The target was a cystatin-A-like protein from Ovalentaria.

Target sequence: MTDFCHEGWSETEPATEEIQRICDEVKGQVEERTNTKYGIFRALQYRSQVVEGMNYLIKIHAGGFIYLHVMVFEAYGGKLSVIGVEEGHTKEDPLVPF

Starting antibody Fv, with its heavy chain (HC) and light chain (LC) each numbered sequentially: VH: EVQLVESGGGLVQPKGSLKLSCAASGFTFSKKMMNWVRQAPGKGLEWVARILSKAIDYVTYYADSVKDRFTISRDDSQSMLYLQMNNLKTEDTAMYYCVRGNGDYWGQGTSVTVSS VL: DIQMTQSPASLSASVGETVTITCRASGNVHNYLAWFQQKQGKSPQLLVYNAKKLADGVPSRFSGSGSGTQYSLKINSLQPEDFGSYYCQHYRGAQLTFGGGTKLEIK

Computed backbone of the complex, before any changes:
């Protein structure tokens, strides 16, 4: 990829402490979208995409057999917004941008 | 293929004004954020200004050293990027580059000399 | 904001040697880091982005590494065409912040 301003999702990578911090910060937004409170909210894997800011696609284990794919936008200045949530995934489902 | 061609540089006196242009081709200009980056003679690279794409309402950002003196703008219908430079100072003397995104494509630059 | 300290400022090396250029950020840049090459009289060109990813057409003898606040560009088996200036740049946030540059001279 030659344009690192847009396009080109990264390969899937293991979640880092920074990705977990992002998940913790947006947990309330995810809970609002799914109308569900989660006791466990552990990032497992992610992909990132450079945009005018940064997009993250994160696989989150939310307890039991609940796995979410969550799309987060980080604006310049650091504001995080959930821009999509897919429920009903499995641990093994690949992260596919939506 | 992707081309960025700057123009409008020249010799100007302190406190004068100059408007730089950058003609873009080979990509969808309206979808890309754009920048001006400068390099004083024999010195390193200094980011000057950024303008976001139409999707993000053309929000602009400026280096502190040029804030309130320089204005970045764009015309997506003509695929043009601009830098209006007012109240020029000798420290603004540099090669000015048109830069796409976070630096994946650079123009050849246009030279600005601010001197009495 | 986050400043980049690049070292060394200049470096002399022979063809075939391996060289490493480093950048230290004053805060975590989260791998939003790029490396650029500027040959004399030319515009900068992208070498590496996202800390470790090679831009299209960049020879595999170039590699980026690091995380957090410390990053490196390594050039294996230095070639005559590799001399020039190298800059790191973070893009954490709205502005682009460059390191001070490294001038690589070939003996």
């Amino acid at each position: 990829m030659t344009d690192f301003c847009h396009e080109g999702w990264s390969e899937t990578e293991p979640a880092t402490e920074e990705i977990q911090r992002i998940c913790d910060e947006v947990k309330g937004q995810v809970e609002e979208r799914t109308n569900t409170k989660y006791g466990i909210f552990r990032a497992l894997q992610y992909r990132s995409q450079v945009v005018e800011g940064m997009n993250y696609l994160i696989k989150i284990h939310a307890g039991g057999f609940i796995y979410l794919h969550v799309m987060v936008f980080e604006a310049y200045g650091g504001k995080l917004s959930v821009i999509g949530v897919e429920e009903g995934h499995t641990k093994e489902d690949p992260l596919v941008p939506f | 293929e992707v081309q960025l061609v700057e123009s409008g540089g020249g010799l100007v006196q302190p406190k004068g004004s100059l408007k730089l242009s950058c003609a873009a081709s080979g990509f969808t200009f309206s979808k890309k954020m754009m920048n001006w980056v400068r390099q004083a003679p024999g010195k390193g690279l200094e980011w000057v200004a950024r303008i976001l794409s139409k999707a993000i309402d053309y929000v602009t950002y400026y280096a502190d050293s040029v804030k309130d003196r320089f204005t970045i703008s764009r015309d997506d219908s003509q695929s043009m990027l601009y830098l209006q430079m007012n109240n020029l100072k000798t420290e603004d003397t540099a090669m000015y580059y048109c830069v796409r995104g976070n630096g994946d494509y650079w123009g050849q630059g246009t030279s600005v000399t601010v001197s009495s | 904001d986050i400043q980049m300290t690049q070292s060394p400022a200049s470096l002399s090396a022979s063809v075939g040697e391996t060289v490493t250029i480093t950048c230290r950020a004053s805060g975590n840049v989260h791998n939003y880091l790029a490396w650029f090459q500027q040959k004399q009289g030319k515009s900068p060109q992208l070498l590496v982005y996202n800390a470790k990813k090679l831009a299209d057409g960049v020879p595999s003898r170039f590699s980026g590494s690091g995380s957090g606040t410390q990053y490196s560009l390594k050039i294996n088996s230095l070639q005559p065409e590799d001399f020039g200036s190298y800059y790191c740049q973070h893009y954490r946030g709205a502005q682009l912040t460059f390191g001070g540059g490294t001038k690589l001279e070939i003996k």

Every judgment of binding here came from a predicted interface, so structures and outcomes alike were computed rather than measured.

## Candidate 1: HC D104->L

In the starting design, the first parent, HC D104 of CDR-H3 lay against target F4. Replacing it with leucine left the ranking about the same. The leucine only grazed target T2 and D3, while LC Y32 gained a hydrogen bond to target S48. The hydrophobic side chain apparently found little to rest on, and aspartate stayed.

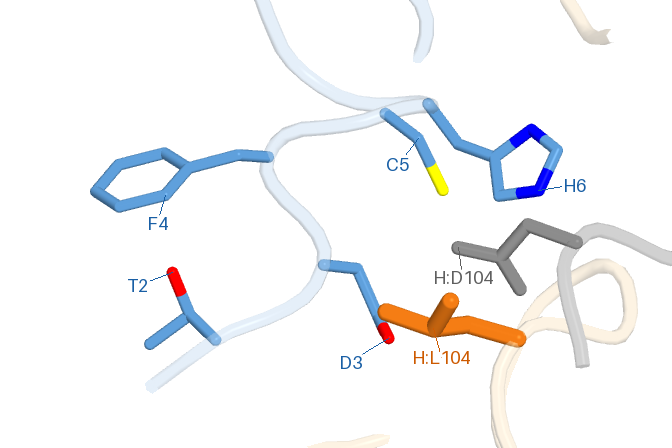
HC D104->L near target T2, D3 and F4, with the old side chain gray, the new one orange and target residues blue. Each close-up shows one of several predicted models, with close polar atoms joined by dashes; the text counts only contacts that most of the models share.

## Candidate 2: LC A94->L

This mutation enlarged a CDR-L3 alanine that touched target Y76. The candidate ranked worse and was dropped. It could not be placed reliably on the target, so crowding near Y76 is only a possible explanation.

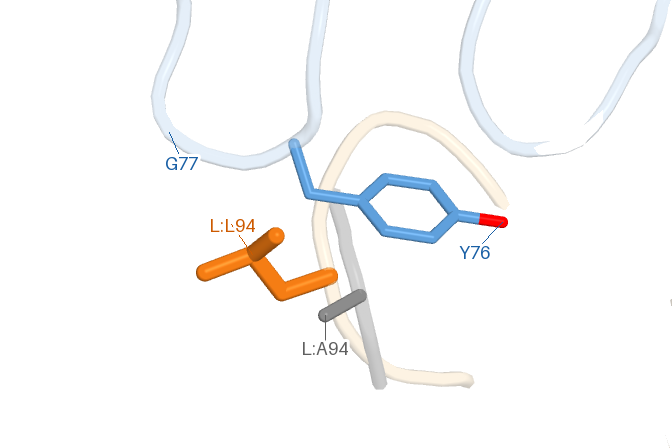
LC A94->L laid onto the parent's pose, beside target Y76 and G77.

## Candidate 3: HC I56->M

HC I56, in CDR-H2, rested against target E52. With methionine there, computed binding went up, and this candidate became the parent. Methionine kept E52 and also reached target F73, probably helped by its longer, unbranched chain. Elsewhere, LC Y32 gained a hydrogen bond to target S48, and LC R92 lost its salt bridge with target E74.

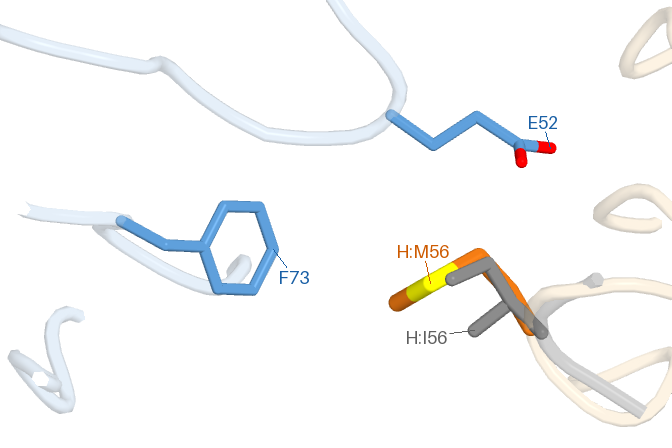
HC I56->M with target E52 and F73.

## Candidate 4: HC M56->K and LC K53->N

Lysine replaced the methionine touching target E52 and F73, and asparagine replaced a CDR-L2 lysine that brushed target E7. The pair scored below the parent and was discarded. HC K56 touched E52 alone, and LC N53 made no stable contact. Either mutation could have contributed.

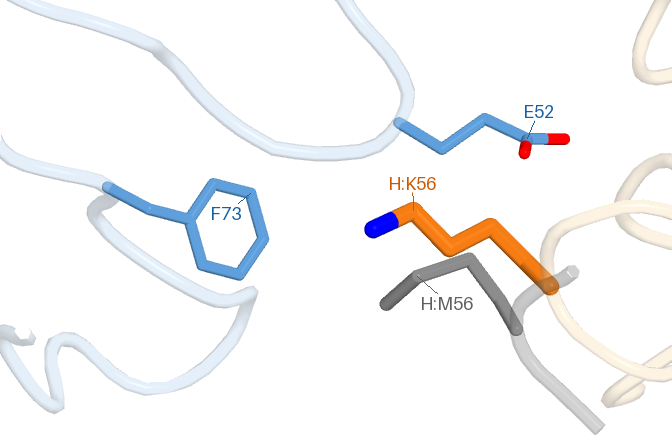
HC M56->K beside target E52 and F73.

## Candidate 5: HC M56->K

Here the methionine contacting target E52 and F73 became lysine with no accompanying mutation. The predicted effect was negative, so methionine stayed. Lysine reached both residues but formed no salt bridge with E52, and LC H30 lost its hydrogen bond to target E18. The local contacts did not explain the drop, but an opposite charge nearby was evidently no guarantee of a gain.

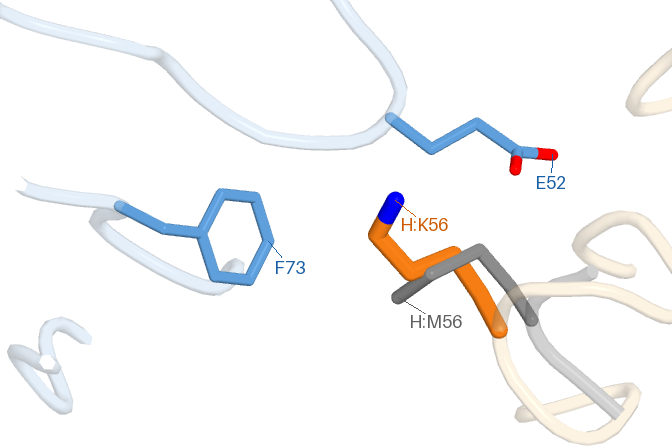
HC M56->K with target E52 and F73.

## Candidate 6: HC S53->Y and LC G93->R

Two small residues became large ones. HC S53 in CDR-H2 had hydrogen-bonded to target E52 through both backbone and side chain, while LC G93 in CDR-L3 had skimmed target Y76. The candidate ranked far worse, and neither mutation was kept. No dependable pose emerged. Disrupted bonds to E52 or the loss of glycine's flexibility were plausible causes, but could not be separated.

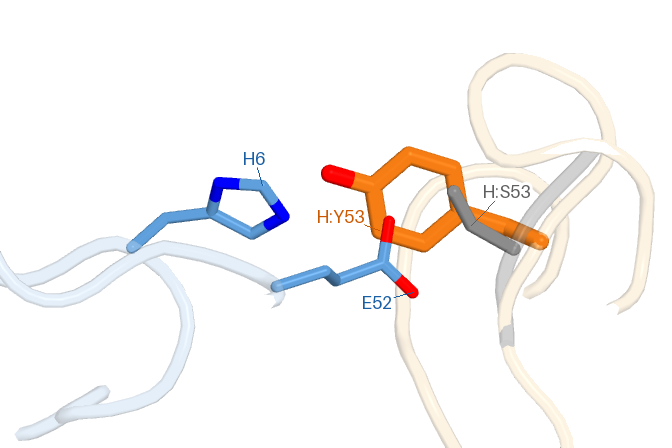
HC S53->Y laid onto the parent's pose, near target H6 and E52.

## Candidate 7: HC R100->F

HC R100, in CDR-H3, made only glancing contact with target D3. Phenylalanine there scored above the parent and was carried forward. The ring had no consistent target contact in this model, so direct contacts did not explain the gain. An effect on the loop's shape was one possibility.

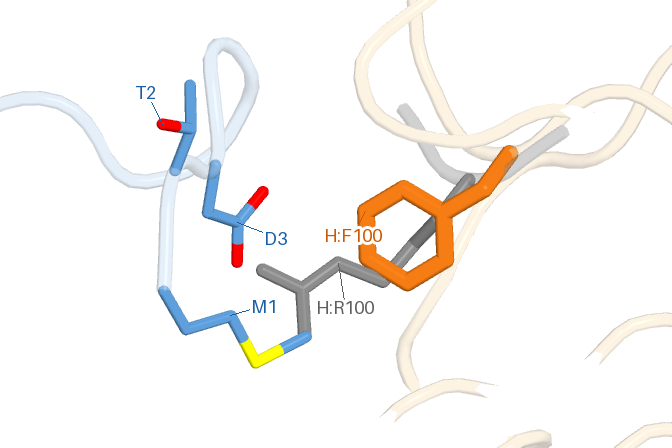
HC R100->F near target M1, T2 and D3.

## Candidate 8: HC N102->H

In the current parent, HC N102 of CDR-H3 just reached target V50. Histidine left computed binding essentially unchanged and was not adopted. It lay against V50 and hydrogen-bonded to the backbone of target V51. The cost of removing polar groups from water may have offset these added contacts.

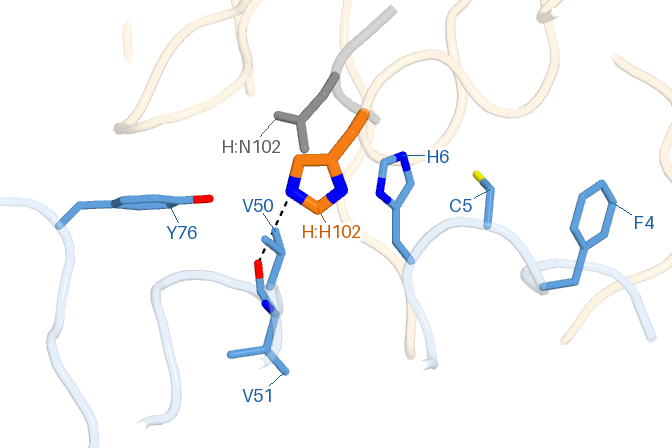
HC N102->H among target F4, C5, H6, V50, V51 and Y76.

## Candidate 9: LC H30->L and LC Y32->V

Both mutations put aliphatic side chains into CDR-L1. LC H30 had touched and hydrogen-bonded to target E18, while LC Y32 had hydrogen-bonded to target S48 and leaned on V50 and M54. Computed binding went up sharply, making this the new parent.

LC L30 nestled against target E18, I19 and Y56, and LC V32 kept the M54 contact. LC N28 and R92 now also touched E18, and R92 regained its salt bridge with target E74. Hydrophobic packing probably suited this patch better than the old hydrogen bonds, and the smaller valine may have made room for the arginine. The credit belonged to the pair, since neither was tested alone.

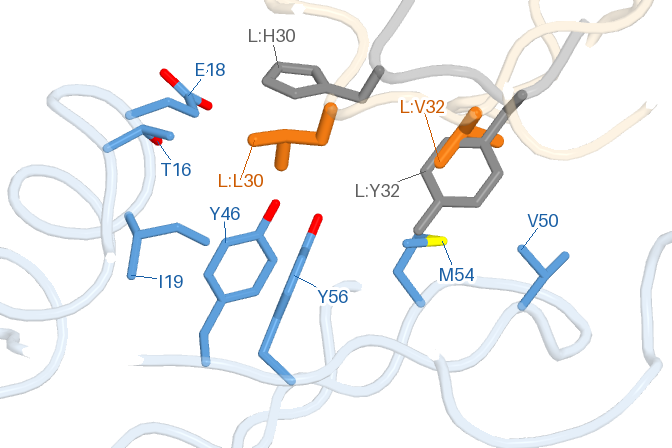
LC H30->L and LC Y32->V with target E18, I19, V50, M54 and Y56.

## Candidate 10: HC G26->L and LC R92->K

HC G26 in CDR-H1 lightly touched target M1, and LC R92 in CDR-L3 formed salt bridges with target E18 and E74. Changing them to leucine and lysine had a negative predicted effect, and the parent stood.

The leucine found no lasting contact, and the lysine bridged only to E18. LC N28 lost E18, while LC V32 gained target V50. Lysine's compact charged tip may have spanned the two glutamates less well than arginine's broad one, though the HC mutation could also have mattered.

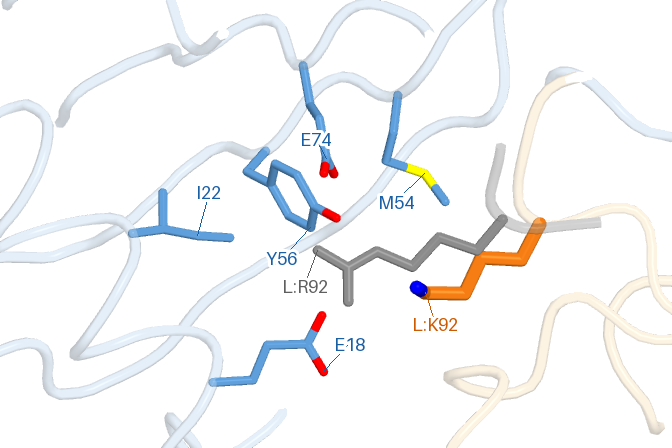
LC R92->K with target E18, I22, M54, Y56 and E74.

## Candidate 11: LC Y91->K

The ring of LC Y91, in CDR-L3, sat against target C5 and V50. Lysine in its place ranked worse and was set aside. It merely brushed target H6 and V50, and HC D104 lost a hydrogen bond to the C5 backbone, although LC V32 picked up V50. A flexible, charged chain seemed a poor match for these nonpolar neighbours.

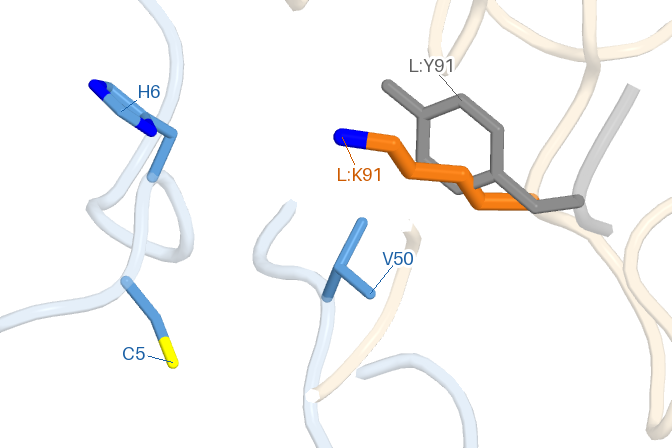
LC Y91->K beside target C5, H6 and V50.

## Candidate 12: HC F100->I and LC Y91->W

In this parent, HC F100 contacted target M1 and D3, and LC Y91 contacted target C5 and V50. With isoleucine and tryptophan substituted, computed binding went down, so neither was retained. HC I100 touched target F4 instead, as HC D104 now did, and LC W91 met target H6 and V50 but not C5. Either shift could have been responsible.

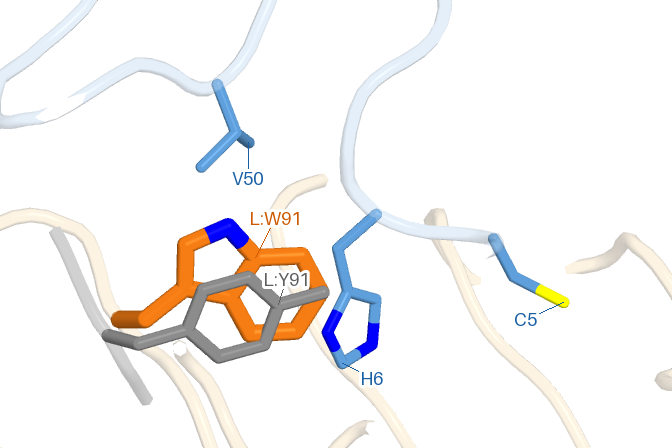
LC Y91->W beside target C5, H6 and V50.

## Candidate 13: LC Y91->I

Isoleucine replaced the tyrosine lying on target C5 and V50. This candidate scored below the parent and was dropped. Only the V50 contact survived, suggesting that hydrophobicity was not enough without the reach to cover C5.

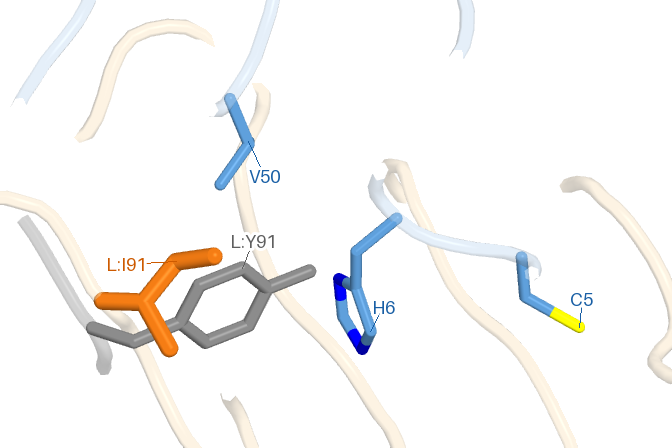
LC Y91->I with target C5 and V50.

## Candidate 14: HC M56->K

This mutation recurred in a parent whose HC M56 touched target E52 but no longer F73. The ranking hardly moved, and methionine remained. Lysine also touched E52, while HC Y105 lost target F4 and LC Y49 lost target C5. Methionine's earlier advantage may have depended on suiting the nonpolar F73 better, a reminder that a mutation's effect can change with its background.

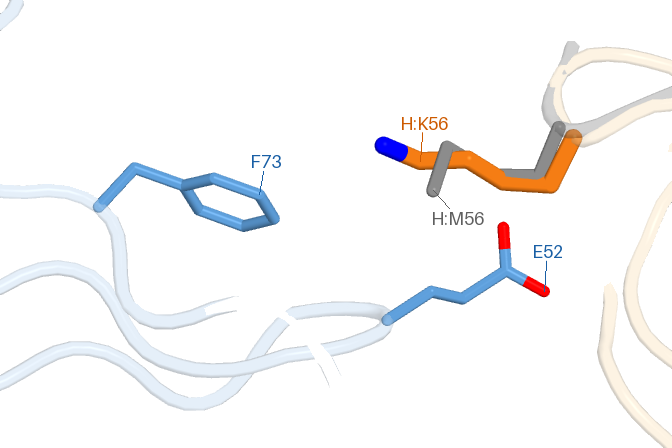
HC M56->K near target E52 and F73.

## Candidate 15: LC R92->Y

The arginine bridging target E18 and E74 became tyrosine. The predicted effect was negative, and arginine stayed. Tyrosine touched target M54 and hydrogen-bonded to Y56 and E74, but LC N28 lost E18 and LC L30 lost target I19. Neutral hydrogen bonds apparently did not make up for the salt bridges and the loosened CDR-L1 packing.

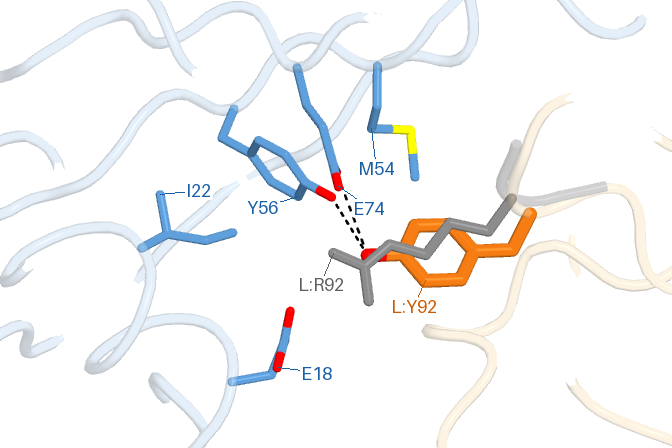
LC R92->Y with target E18, M54, Y56 and E74.

## Candidate 16: HC L52->M and LC Y91->F

HC L52 in CDR-H2 lay against target E52 and Y76, and LC Y91 against target C5 and V50. Together, methionine and phenylalanine ranked worse and were not kept. Methionine preserved both contacts, whereas phenylalanine held only V50. That hinted at a role for the tyrosine hydroxyl, though the paired mutations left the cause uncertain.

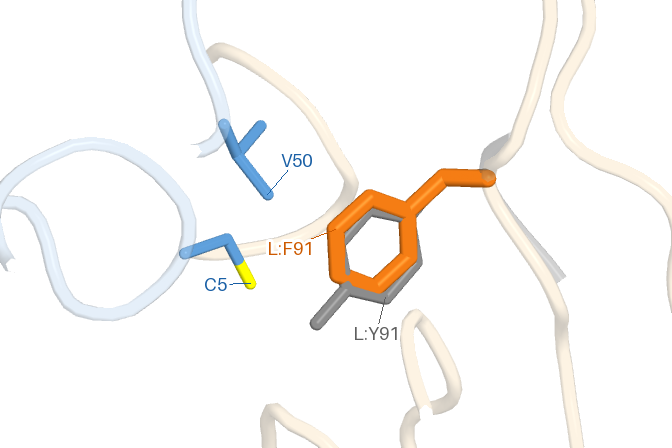
LC Y91->F with target C5 and V50.

## Candidate 17: LC R92->I

Isoleucine took the place of the arginine paired with target E18 and E74. Computed binding went down, leaving the parent in place. Isoleucine formed no salt bridge and scarcely reached target M54. HC D104 gained target D3 but lost its bond to the C5 backbone, while HC L52 lost target E52 and HC Y105 lost target F4. The missing positive charge was the likeliest cause.

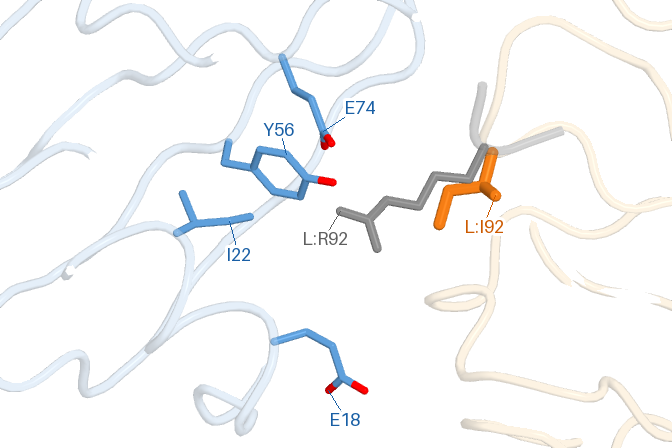
LC R92->I with target E18, I22, Y56 and E74.

## Candidate 18: LC Y91->D

Aspartate replaced the tyrosine that covered target C5 and V50. It scored below the parent and was discarded. It held no persistent target contact, probably being too short and polar for this surface.

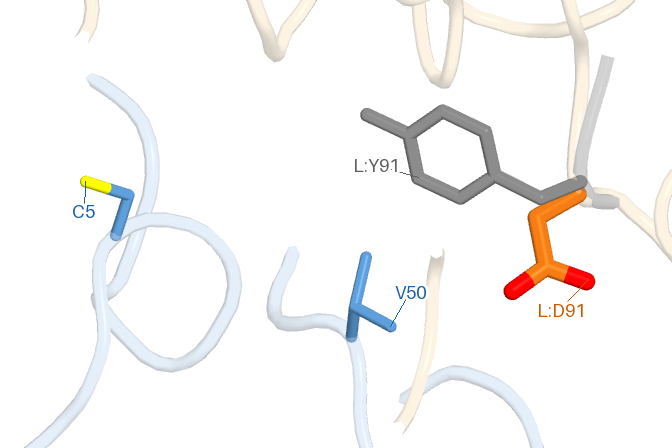
LC Y91->D with target C5 and V50.

## What the predictions favored

Candidate 9 was the best design overall and ranked far better than the start, with a confidently predicted interface. It carried HC I56->M, HC R100->F, LC H30->L and LC Y32->V.

Final sequences: VH: EVQLVESGGGLVQPKGSLKLSCAASGFTFSKKMMNWVRQAPGKGLEWVARILSKAMDYVTYYADSVKDRFTISRDDSQSMLYLQMNNLKTEDTAMYYCVFGNGDYWGQGTSVTVSS VL: DIQMTQSPASLSASVGETVTITCRASGNVLNVLAWFQQKQGKSPQLLVYNAKKLADGVPSRFSGSGSGTQYSLKINSLQPEDFGSYYCQHYRGAQLTFGGGTKLEIK

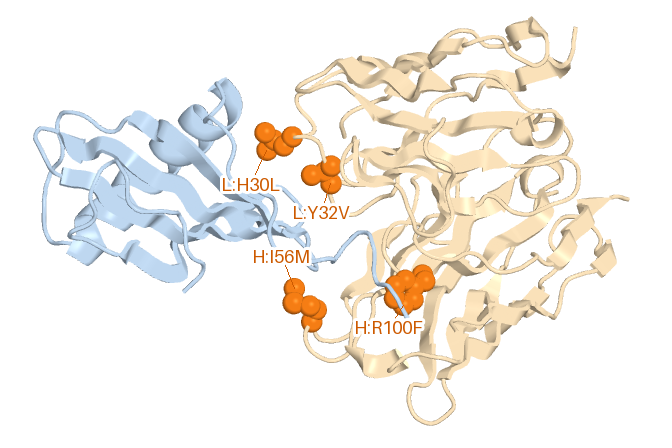
The final complex, with the target pale blue, the binder pale orange and the side chains that differ from the start as orange spheres.

Around target E18, I19, M54 and Y56, the predictions favored aliphatic side chains, with LC L30 and V32 together giving the largest gain. Next to them they favored arginine at LC 92, the only residue tried there that bridged both target E18 and E74. At LC 91 they favored tyrosine across target C5 and V50: every replacement, alone or paired, lost C5 and ranked worse.

Target E52 and Y76 were held in the model by hydrogen bonds from HC S53 and R50, and by packing from HC M33, L52, M56 and Y61 and LC A94. Methionine was preferred at HC 56, although lysine matched it in the final background. The target's N-terminal stretch lay against aromatic residues, including HC F27, F100 and Y105 and LC Y49, with HC K32 forming a salt bridge to target D3. Of these, only HC 100 was varied, and phenylalanine fared best.

The predictions argued against replacing LC Y91 or R92, putting leucine at LC 94, or enlarging HC S53 and LC G93 together. They gave no reward for leucine at HC 104 or for the extra contacts of histidine at HC 102.